# Matching a nanobody to the sheet and loop of ribosomal protein bS6

A surface that mixes oily and charged side chains poses a double problem: a binder must cover the nonpolar patches without stranding the charges beside them. Small ribosomal subunit protein bS6 from Erysipelotrichaceae offers such a surface, a β-sheet face and an adjoining loop where methionines and aromatic rings lie among acidic and basic groups.

Target sequence: MNKYELMYIVNVNLDDAETAETIERMHAILTDNGATIDKVDEWGLREFAYEINFQKQGYYVVTTFTSGPEAVSEFRRLARINKRLVRHMIVRLDREN

Starting nanobody: EVQLVESGGGLVQPGGSLRLSCAASGRGSIFGLMGWYRQAPGKGRELVAGILTGMDITGYADSVKGRFTISRDNAKNTLYLQMNSLRPEDTAVYYCAFQGGPKLSDSEKDFKYWGQGTLVTVSS

Here is the predicted structure of the unmutated complex.
């Protein structure tokens, strides 16, 4: 079991209900494959001051979870084909004390 | 808690280059908005470059686009600003800042962690 931090970006064209449904479905992929969700931080829509244009817009979610390799592999597979996700990244946190 | 320490400022001639560094310490989320602000004398702070750490998504103000490059060295936990083709109007104190919060915003008030600043003077 390892601790991971995931960020994913939900398409900005979705309404609030579709965004919530997408978030629920993405986290279900993790939990259905043996993950425990440790923390969810919904960063929300990008709200940058007018001086910078980030390259990616959307609804940002950061999720910390604990799992074996199966949940990570399945999340990556399904996230790559999900039309509602702009981008995702999973990073393994410190695996030693 | 995150602590930020800038370095690399100095005096440079127009057209010259400088590389600013921001050493970050502390443990926390890998993802976060880091950026470089600058403040010229008598002016407000302006965000000139930002990076969403962990994903390498970057953004630049129009006034520096093409001349400045923000990057991060994950092994050293250090943020960089490479400044090329410097102009007198780039003269300012440059601050490294980290948002570290759950809401993604490039508003100055939403950056919780700031360095002490490093002075860049572009002059003949």
């Amino acid at each position: 079991m390892n601790k991971y931090e995931l960020m994913y970006i939900v398409n900005v064209n979705l309404d609030d209900a579709e965004t919530a449904e997408t978030i629920e479905r993405m986290h279900a992929i993790l939990t259905d494959n043996g993950a425990t969700i440790d923390k969810v931080d919904e960063w929300g829509l990008r709200e940058f001051a007018y001086e910078i244009n980030f390259q990616k817009q959307g609804y940002y979610v950061v999720t910390t979870f604990t799992s074996g390799p199966e949940a990570v592999s399945e999340f990556r597979r399904l996230a790559r084909i999900n039309k509602r996700l702009v981008r995702h990244m999973i990073v393994r946190l410190d695996r030693e004390n | 808690e995150v602590q930020l320490v800038e370095s690399g400022g100095g005096l440079v001639q127009p057209g010259g280059s400088l590389r600013l560094s921001c050493a970050a310490s502390g443990r926390g989320s890998i993802f976060g908005l880091m950026g470089w602000y600058r403040q010229a004398p008598g002016k407000g702070r302006e965000l000139v470059a930002g990076i969403l750490t962990g994903m390498d998504i970057t953004g630049y103000a129009d006034s520096v686009k093409g001349r400045f490059t923000i990057s991060r060295d994950n092994a050293k936990n250090t943020l960089y600003l490479q400044m090329n083709s410097l102009r007198p109007e780039d003269t300012a104190v440059y601050y490294c800042a980290f948002q570290g919060g759950p809401k993604l915003s490039d508003s100055e008030k939403d950056f919780k962690y700031w360095g002490q600043g490093t002075l860049v003077t572009v002059s003949s």

Numbering runs sequentially along each chain, without an antibody scheme. All structures and outcomes here are computed, and none is confirmed by experiment. Each trial applies one or two swaps to the current lead, the best design so far.

## Trial 1: G101M

When G101M enters the binder, predicted affinity holds. The CDR3 glycine only grazes target W43, and methionine does no more, so the added side chain finds little to cover. Binder L104 also loses contact with target Y60. The starting design remains the current lead.

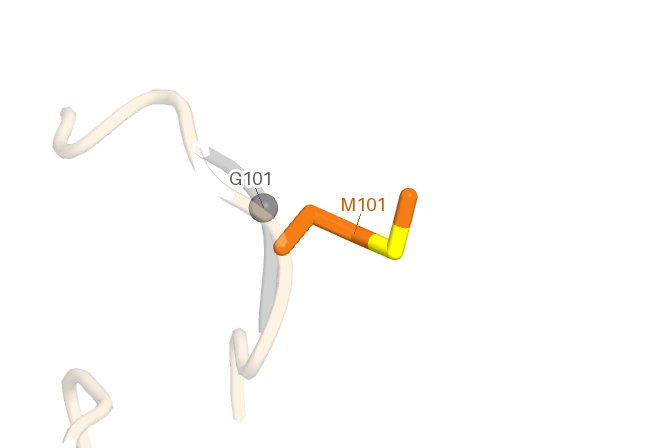
G101M, with no target residue near enough to draw; close-ups show old side chains in gray, new ones in orange and target residues in blue. Here and below, any dashes link polar atoms that lie close in one sampled model; the text follows the consensus of the predictions, so the two can differ.

## Trial 2: D106W

With D106W in place, modelled binding is stronger than for the current lead. The CDR3 aspartate lies against target F48, whereas tryptophan rests on target I52 and F54. A broad ring plausibly suits this nonpolar stretch of loop better than a carboxylate, which is costly to shield from water. The gain comes although binder L33 leaves target F54, binder L104 leaves target F48, and binder P102 loses its backbone hydrogen bond to target W43. The swap is carried forward.

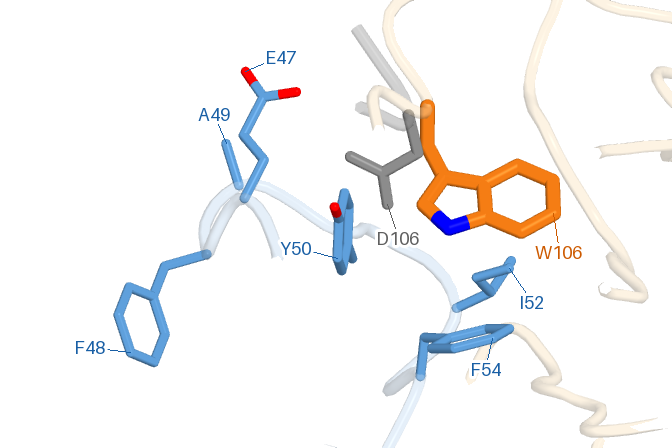
D106W beside target F48, A49, I52 and F54.

## Trial 3: I30V and L104F

Together, I30V and L104F are predicted to make the binder grip more tightly. In CDR1, valine keeps the backbone hydrogen bond to target E5 and the contact with V91, but no longer reaches L93. In CDR3, phenylalanine retains leucine's target partners W43, R46 and Y60 and adds F54. Binder L33 gains target W43, while binder I57 leaves target R87. Fuller aromatic packing may help, but neither swap is tested alone. Both join the current lead.

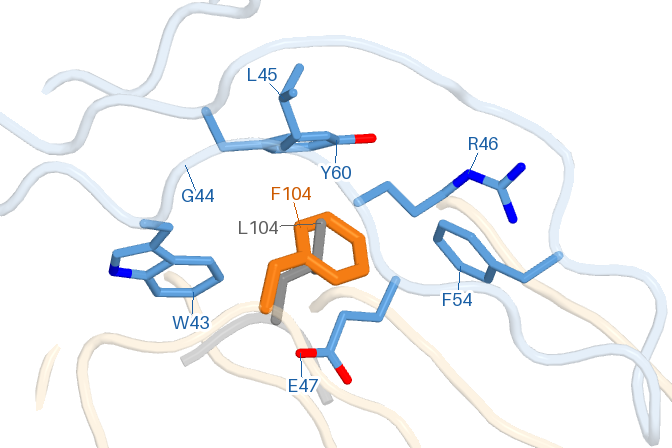
L104F among target W43, R46, F54 and Y60.

## Trial 4: S29R

Applied to the current lead, S29R disfavors binding in the prediction. The CDR1 serine donates a hydrogen bond to target E5; arginine merely brushes E5 and W43, and binder F31 loses contact with target W43. A positive charge near a glutamate looks attractive, but the long side chain seems unable to reproduce the short hydroxyl's geometry. Serine stays.

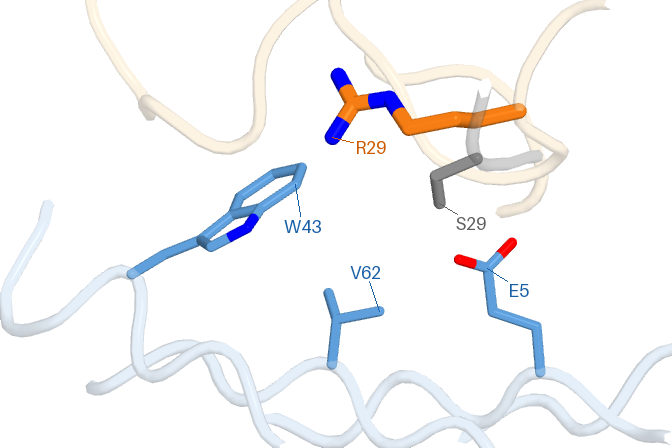
S29R near target E5, W43 and V62.

## Trial 5: F31Y and F104S

For the variant with F31Y and F104S, the computed verdict is a severely impaired binder. In the current lead, F31 of CDR1 nestles among target E5, L6, M7, W43, V62 and M89, while F104 of CDR3 covers target W43, R46, F54 and Y60. The variant cannot be placed reliably, so its contacts are unknown. Burying a hydroxyl or removing a ring could each be costly, and both swaps are dropped.

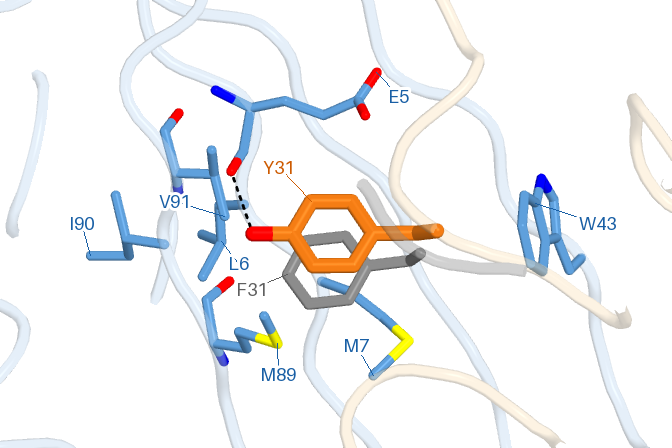
F31Y at the site lined by target E5, L6, M7, W43 and M89.

## Trial 6: L52D and G59T

When L52D and G59T go into CDR2, predicted affinity falls. Binder L52 sits against target M7, W43, F54 and Y60, and binder G59 just skims target I52 and F54. Neither replacement keeps a persistent contact, and the nanobody docks differently. A carboxylate is a poor match for that oily cluster, though the threonine may also contribute. The current lead stands.

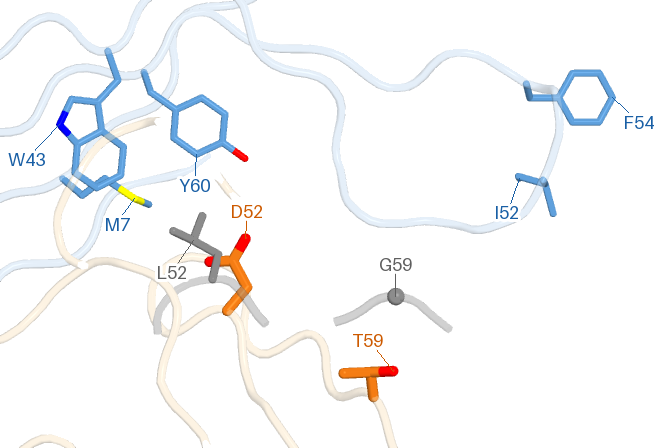
L52D and G59T with target M7, W43, I52, F54 and Y60.

## Trial 7: V30D and P102V

With V30D and P102V in place, binding is predicted to be much weaker. Locally little changes: the CDR1 aspartate keeps the backbone bond to target E5 and touches V91, and the CDR3 valine meets target D41 as proline does. Elsewhere, binder F31 loses target W43, and binder framework residue Y60 loses its main-chain hydrogen bond with target I52. These contacts hardly explain so large a drop; repulsion from target E5 or a loosened CDR3 is conceivable. Neither swap is kept.

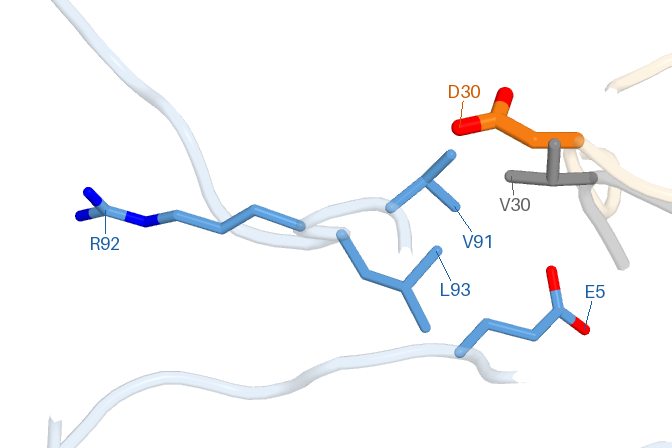
V30D beside target E5, V91 and L93.

## Trial 8: M55S and G59L

Put simply, M55S with G59L, both in CDR2, is expected to loosen the binder's hold greatly. Methionine spreads across target M7, I9, R87, H88 and M89, with a backbone hydrogen bond to R87; serine scarcely reaches R87 and M89. The new leucine meets target F48 and Y50 as the pose shifts, pulling binder L33 and L52 off target W43 and onto F48. Lost methionine packing and crowding at position 59 are both plausible causes. The pair is discarded.

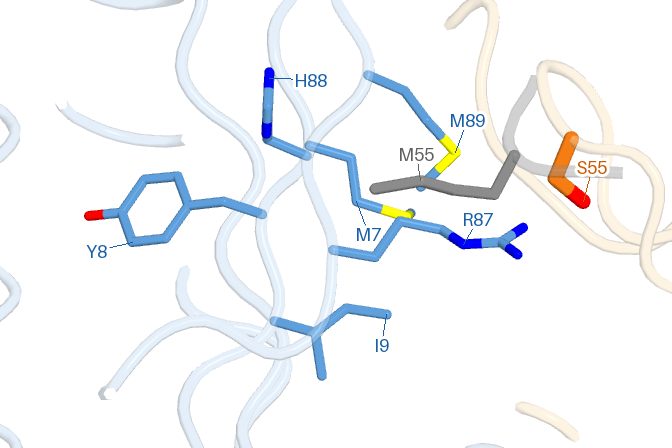
M55S against target M7, I9, R87, H88 and M89.

## Trial 9: L52I

Applied to the current lead, L52I is binding-neutral in the model. The CDR2 isoleucine keeps target M7, F54 and Y60 but gives up W43, and the main-chain bond from binder Y60 moves from target I52 to N53. The site apparently accepts different branching when size and nonpolar character are preserved. Leucine is retained.

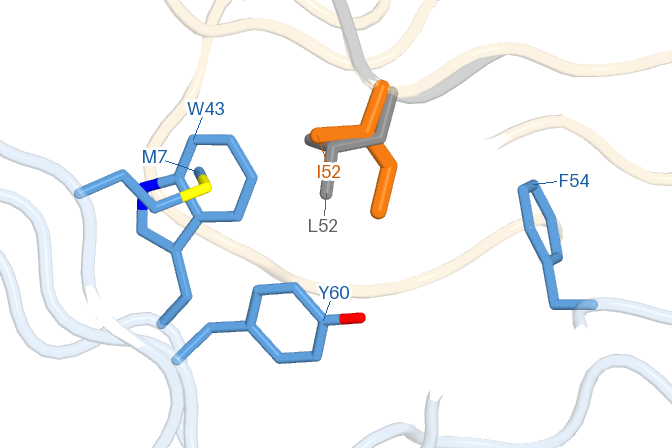
L52I among target M7, W43, F54 and Y60.

## Trial 10: F31L and D110Y

The variant with F31L and D110Y is computed to be a far poorer binder. It removes the CDR1 ring that lies between target M7, W43 and M89, and alters a CDR3 aspartate with no lasting target contact. No dependable pose emerges. The ring is the likelier source of trouble, but this pair cannot establish that. Both swaps are set aside.

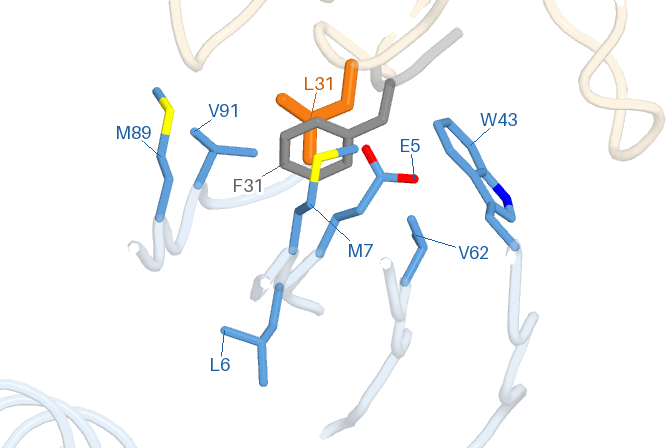
F31L at the site formed by target E5, M7, W43, V62 and M89.

## Trial 11: P102R and F104A

When CDR3 receives P102R and F104A, predicted affinity rises. Arginine preserves proline's contact with target D41 and adds a salt bridge to it. Alanine still touches target W43, R46 and Y60, losing only F54. The charge pair is an appealing explanation, although the swaps are not separated; a ring at position 104 is evidently dispensable in this setting. This variant becomes the current lead.

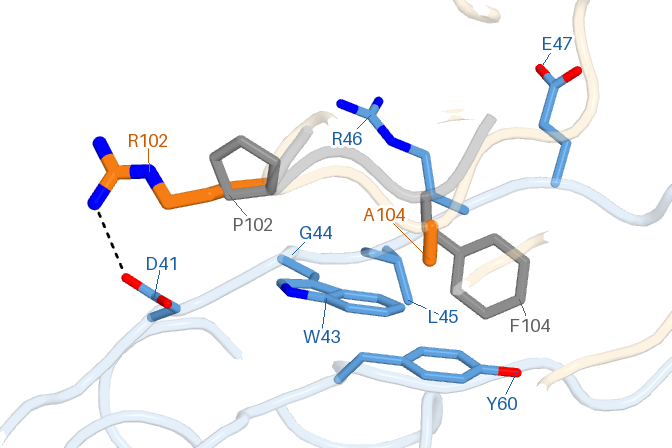
P102R and F104A near target D41, W43, R46 and Y60.

## Trial 12: S29R

With S29R placed in the new current lead, modelled binding is weaker. The CDR1 arginine trades serine's hydrogen bond to target E5 for a salt bridge to target D41. Binder M55 and T58 gain backbone bonds to target R87 and Q55 respectively, but binder Y60 loses its bond to target N53, and binder A104 leaves target Y60. Since binder R102 already pairs with D41, another arginine may add too little to repay the lost serine bond. The swap is not adopted.

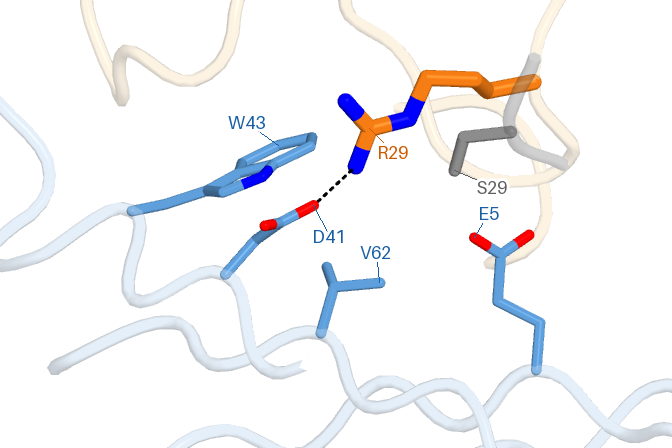
S29R with target E5, D41 and W43.

## Trial 13: S29R and A104P

Combined, S29R and A104P are expected to make the binder hold less tightly. The CDR1 arginine again exchanges target E5 for D41. In CDR3, proline keeps target W43 but loses R46 and Y60. Binder L33 and W106 gain target F48, while binder Y60 loses its backbone bonds to target I52 and N53. S29R alone is already unfavorable in the model, so proline's share is unclear. The current lead is unchanged.

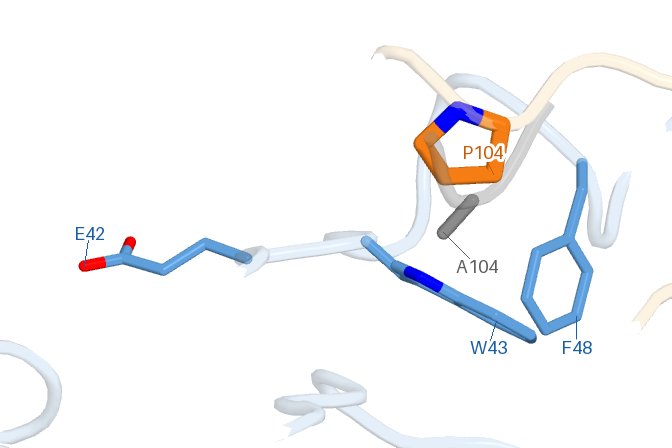
A104P near target E42, W43 and F48, with the old binder laid onto the new pose.

## Trial 14: L33R

Applied to the current lead, L33R strongly disfavors predicted binding. The CDR1 arginine touches target W43, as leucine does, and adds a salt bridge to target E47. Binder T58 gains hydrogen bonds to target Q55, yet binder L52 leaves target M7 and binder Y60 loses its bonds to target I52 and N53. Fitting a long, charged group here appears to disturb more than the salt bridge repays. Leucine stays.

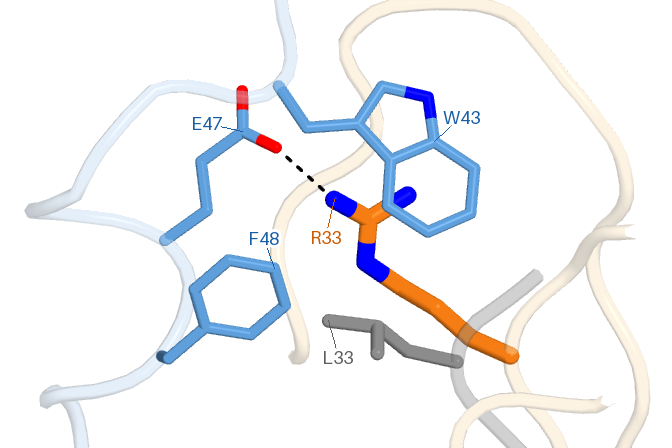
L33R beside target W43, E47 and F48.

## Trial 15: S105E

For S105E, the computed verdict is a roughly equivalent binder. The CDR3 serine only skims target R46, and glutamate forms no stable contact despite that nearby positive charge. It probably remains in water, where it costs and earns little. The swap is not carried forward.

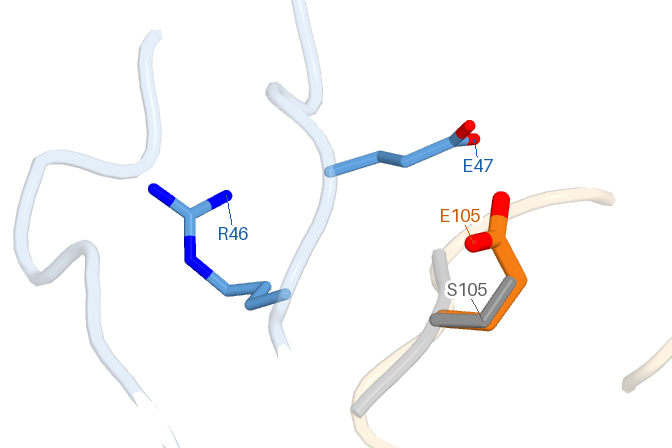
S105E near target R46 and E47.

## Trial 16: G32I and A104P

When G32I and A104P are introduced, predicted affinity declines. The CDR1 glycine grazes target W43, whereas isoleucine finds no consistent partner. The CDR3 proline again keeps target W43 and loses R46 and Y60. Binder W106 gains target F48, and binder M55 a backbone bond to target R87. Both swaps restrict backbone freedom, so either might misshape its loop. Neither is kept.

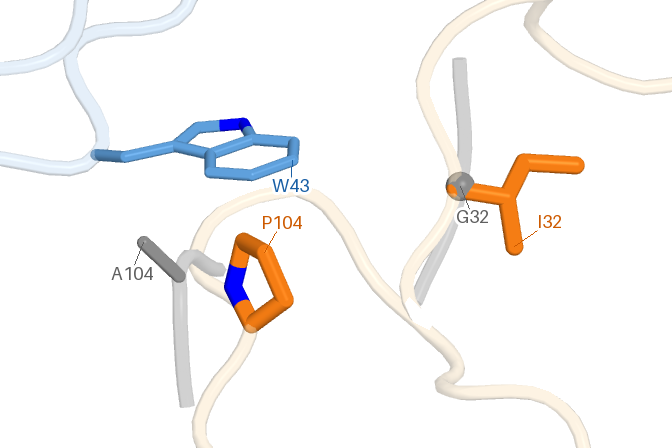
G32I and A104P around target W43, with the old binder laid onto the new pose.

## Trial 17: L52A

With L52A in place, modelled binding is far weaker. In the current lead this CDR2 leucine bridges target M7, W43 and F54; with alanine, no trustworthy pose is found. Given the tolerance for isoleucine, the position seems to need nonpolar bulk that a methyl group cannot supply. Leucine remains.

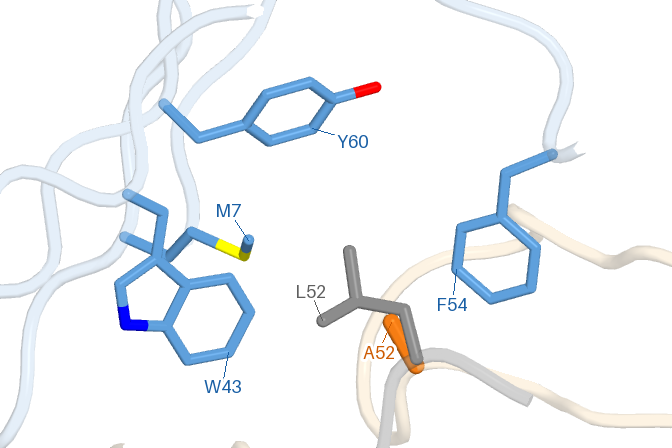
L52A at the cluster of target M7, W43, F54 and Y60.

## Trial 18: F31L

On its own, F31L is predicted to weaken the binder's grip sharply. The CDR1 leucine touches target E5 and V91, abandoning phenylalanine's contacts with L6, M7, W43, V62 and M89. Binder V30 loses its backbone bond to target E5, and binder R102 switches its salt bridge from target D41 to E5. Nonpolar character alone is apparently insufficient: the flat ring seems to fill the site and position its neighbors. Phenylalanine stays.

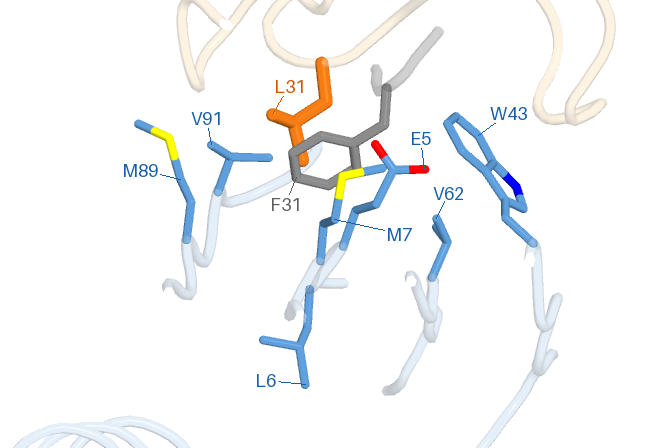
F31L among target E5, M7, W43, M89 and V91.

## Trial 19: S29Y and A104I

Applied together, S29Y and A104I disfavor binding in the prediction. The CDR1 tyrosine forfeits serine's bond to target E5 and gains no lasting contact. The CDR3 isoleucine meets the same target residues as alanine: W43, R46 and Y60. Binder V30 and Y60 lose backbone bonds to target E5 and N53 respectively, and binder L33 leaves target W43. The result fits a preference for serine at position 29, though isoleucine's role is unresolved. Both swaps are dropped.

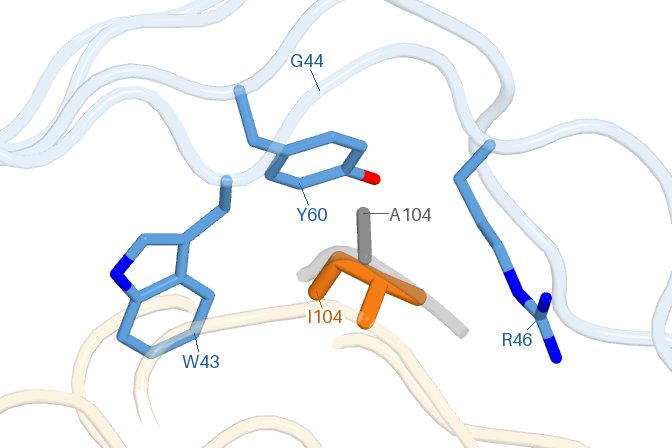
A104I against target W43, R46 and Y60.

## The resulting design

The best design overall comes from trial 11 and differs from the start by I30V, P102R, L104A and D106W. It is predicted to bind far better than the starting nanobody, with moderate confidence in the modelled interface.

Final nanobody: EVQLVESGGGLVQPGGSLRLSCAASGRGSVFGLMGWYRQAPGKGRELVAGILTGMDITGYADSVKGRFTISRDNAKNTLYLQMNSLRPEDTAVYYCAFQGGRKASWSEKDFKYWGQGTLVTVSS

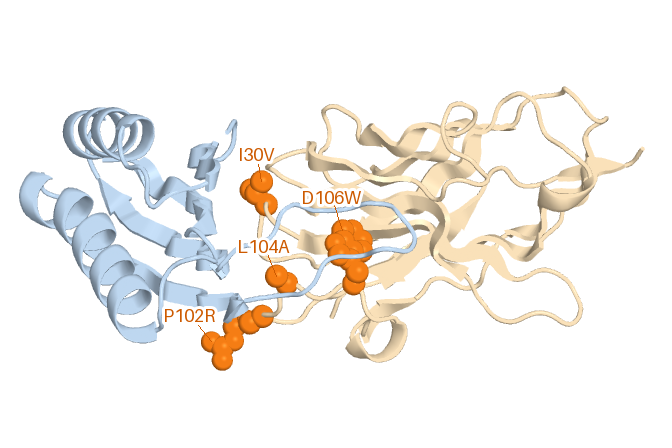
The whole final complex, with the target pale blue, the binder pale orange and side chains that differ from the start as orange spheres.

## What bS6 wants from a binder

The predictions favor a closely fitted nonpolar core around target M7, W43, F54 and M89. Binder position 31 prefers phenylalanine, position 52 leucine or isoleucine, and position 106 tryptophan, which covers target A49, I52 and F54. Binder L33 against target W43 and M55 along target R87 to M89 extend this core, although methionine's importance is never isolated.

Around the core, the predictions favor serine at binder position 29 for target E5 and, as a pair, arginine at 102 for target D41 with alanine at 104. Binder V30 and framework Y60 contribute backbone hydrogen bonds, while the swaps tried at 101 and 105 make little difference.

The changes to avoid, on these predictions, are smaller side chains at binder positions 31 and 52 and arginine at 29 or 33, even where it forms a salt bridge. Aspartate at 30 or 52, larger residues in place of glycine at 32 or 59, and proline at 104 are suspect, but appear only in paired swaps. A new charge pair seems worthwhile here only when the surrounding packing and hydrogen bonds survive it.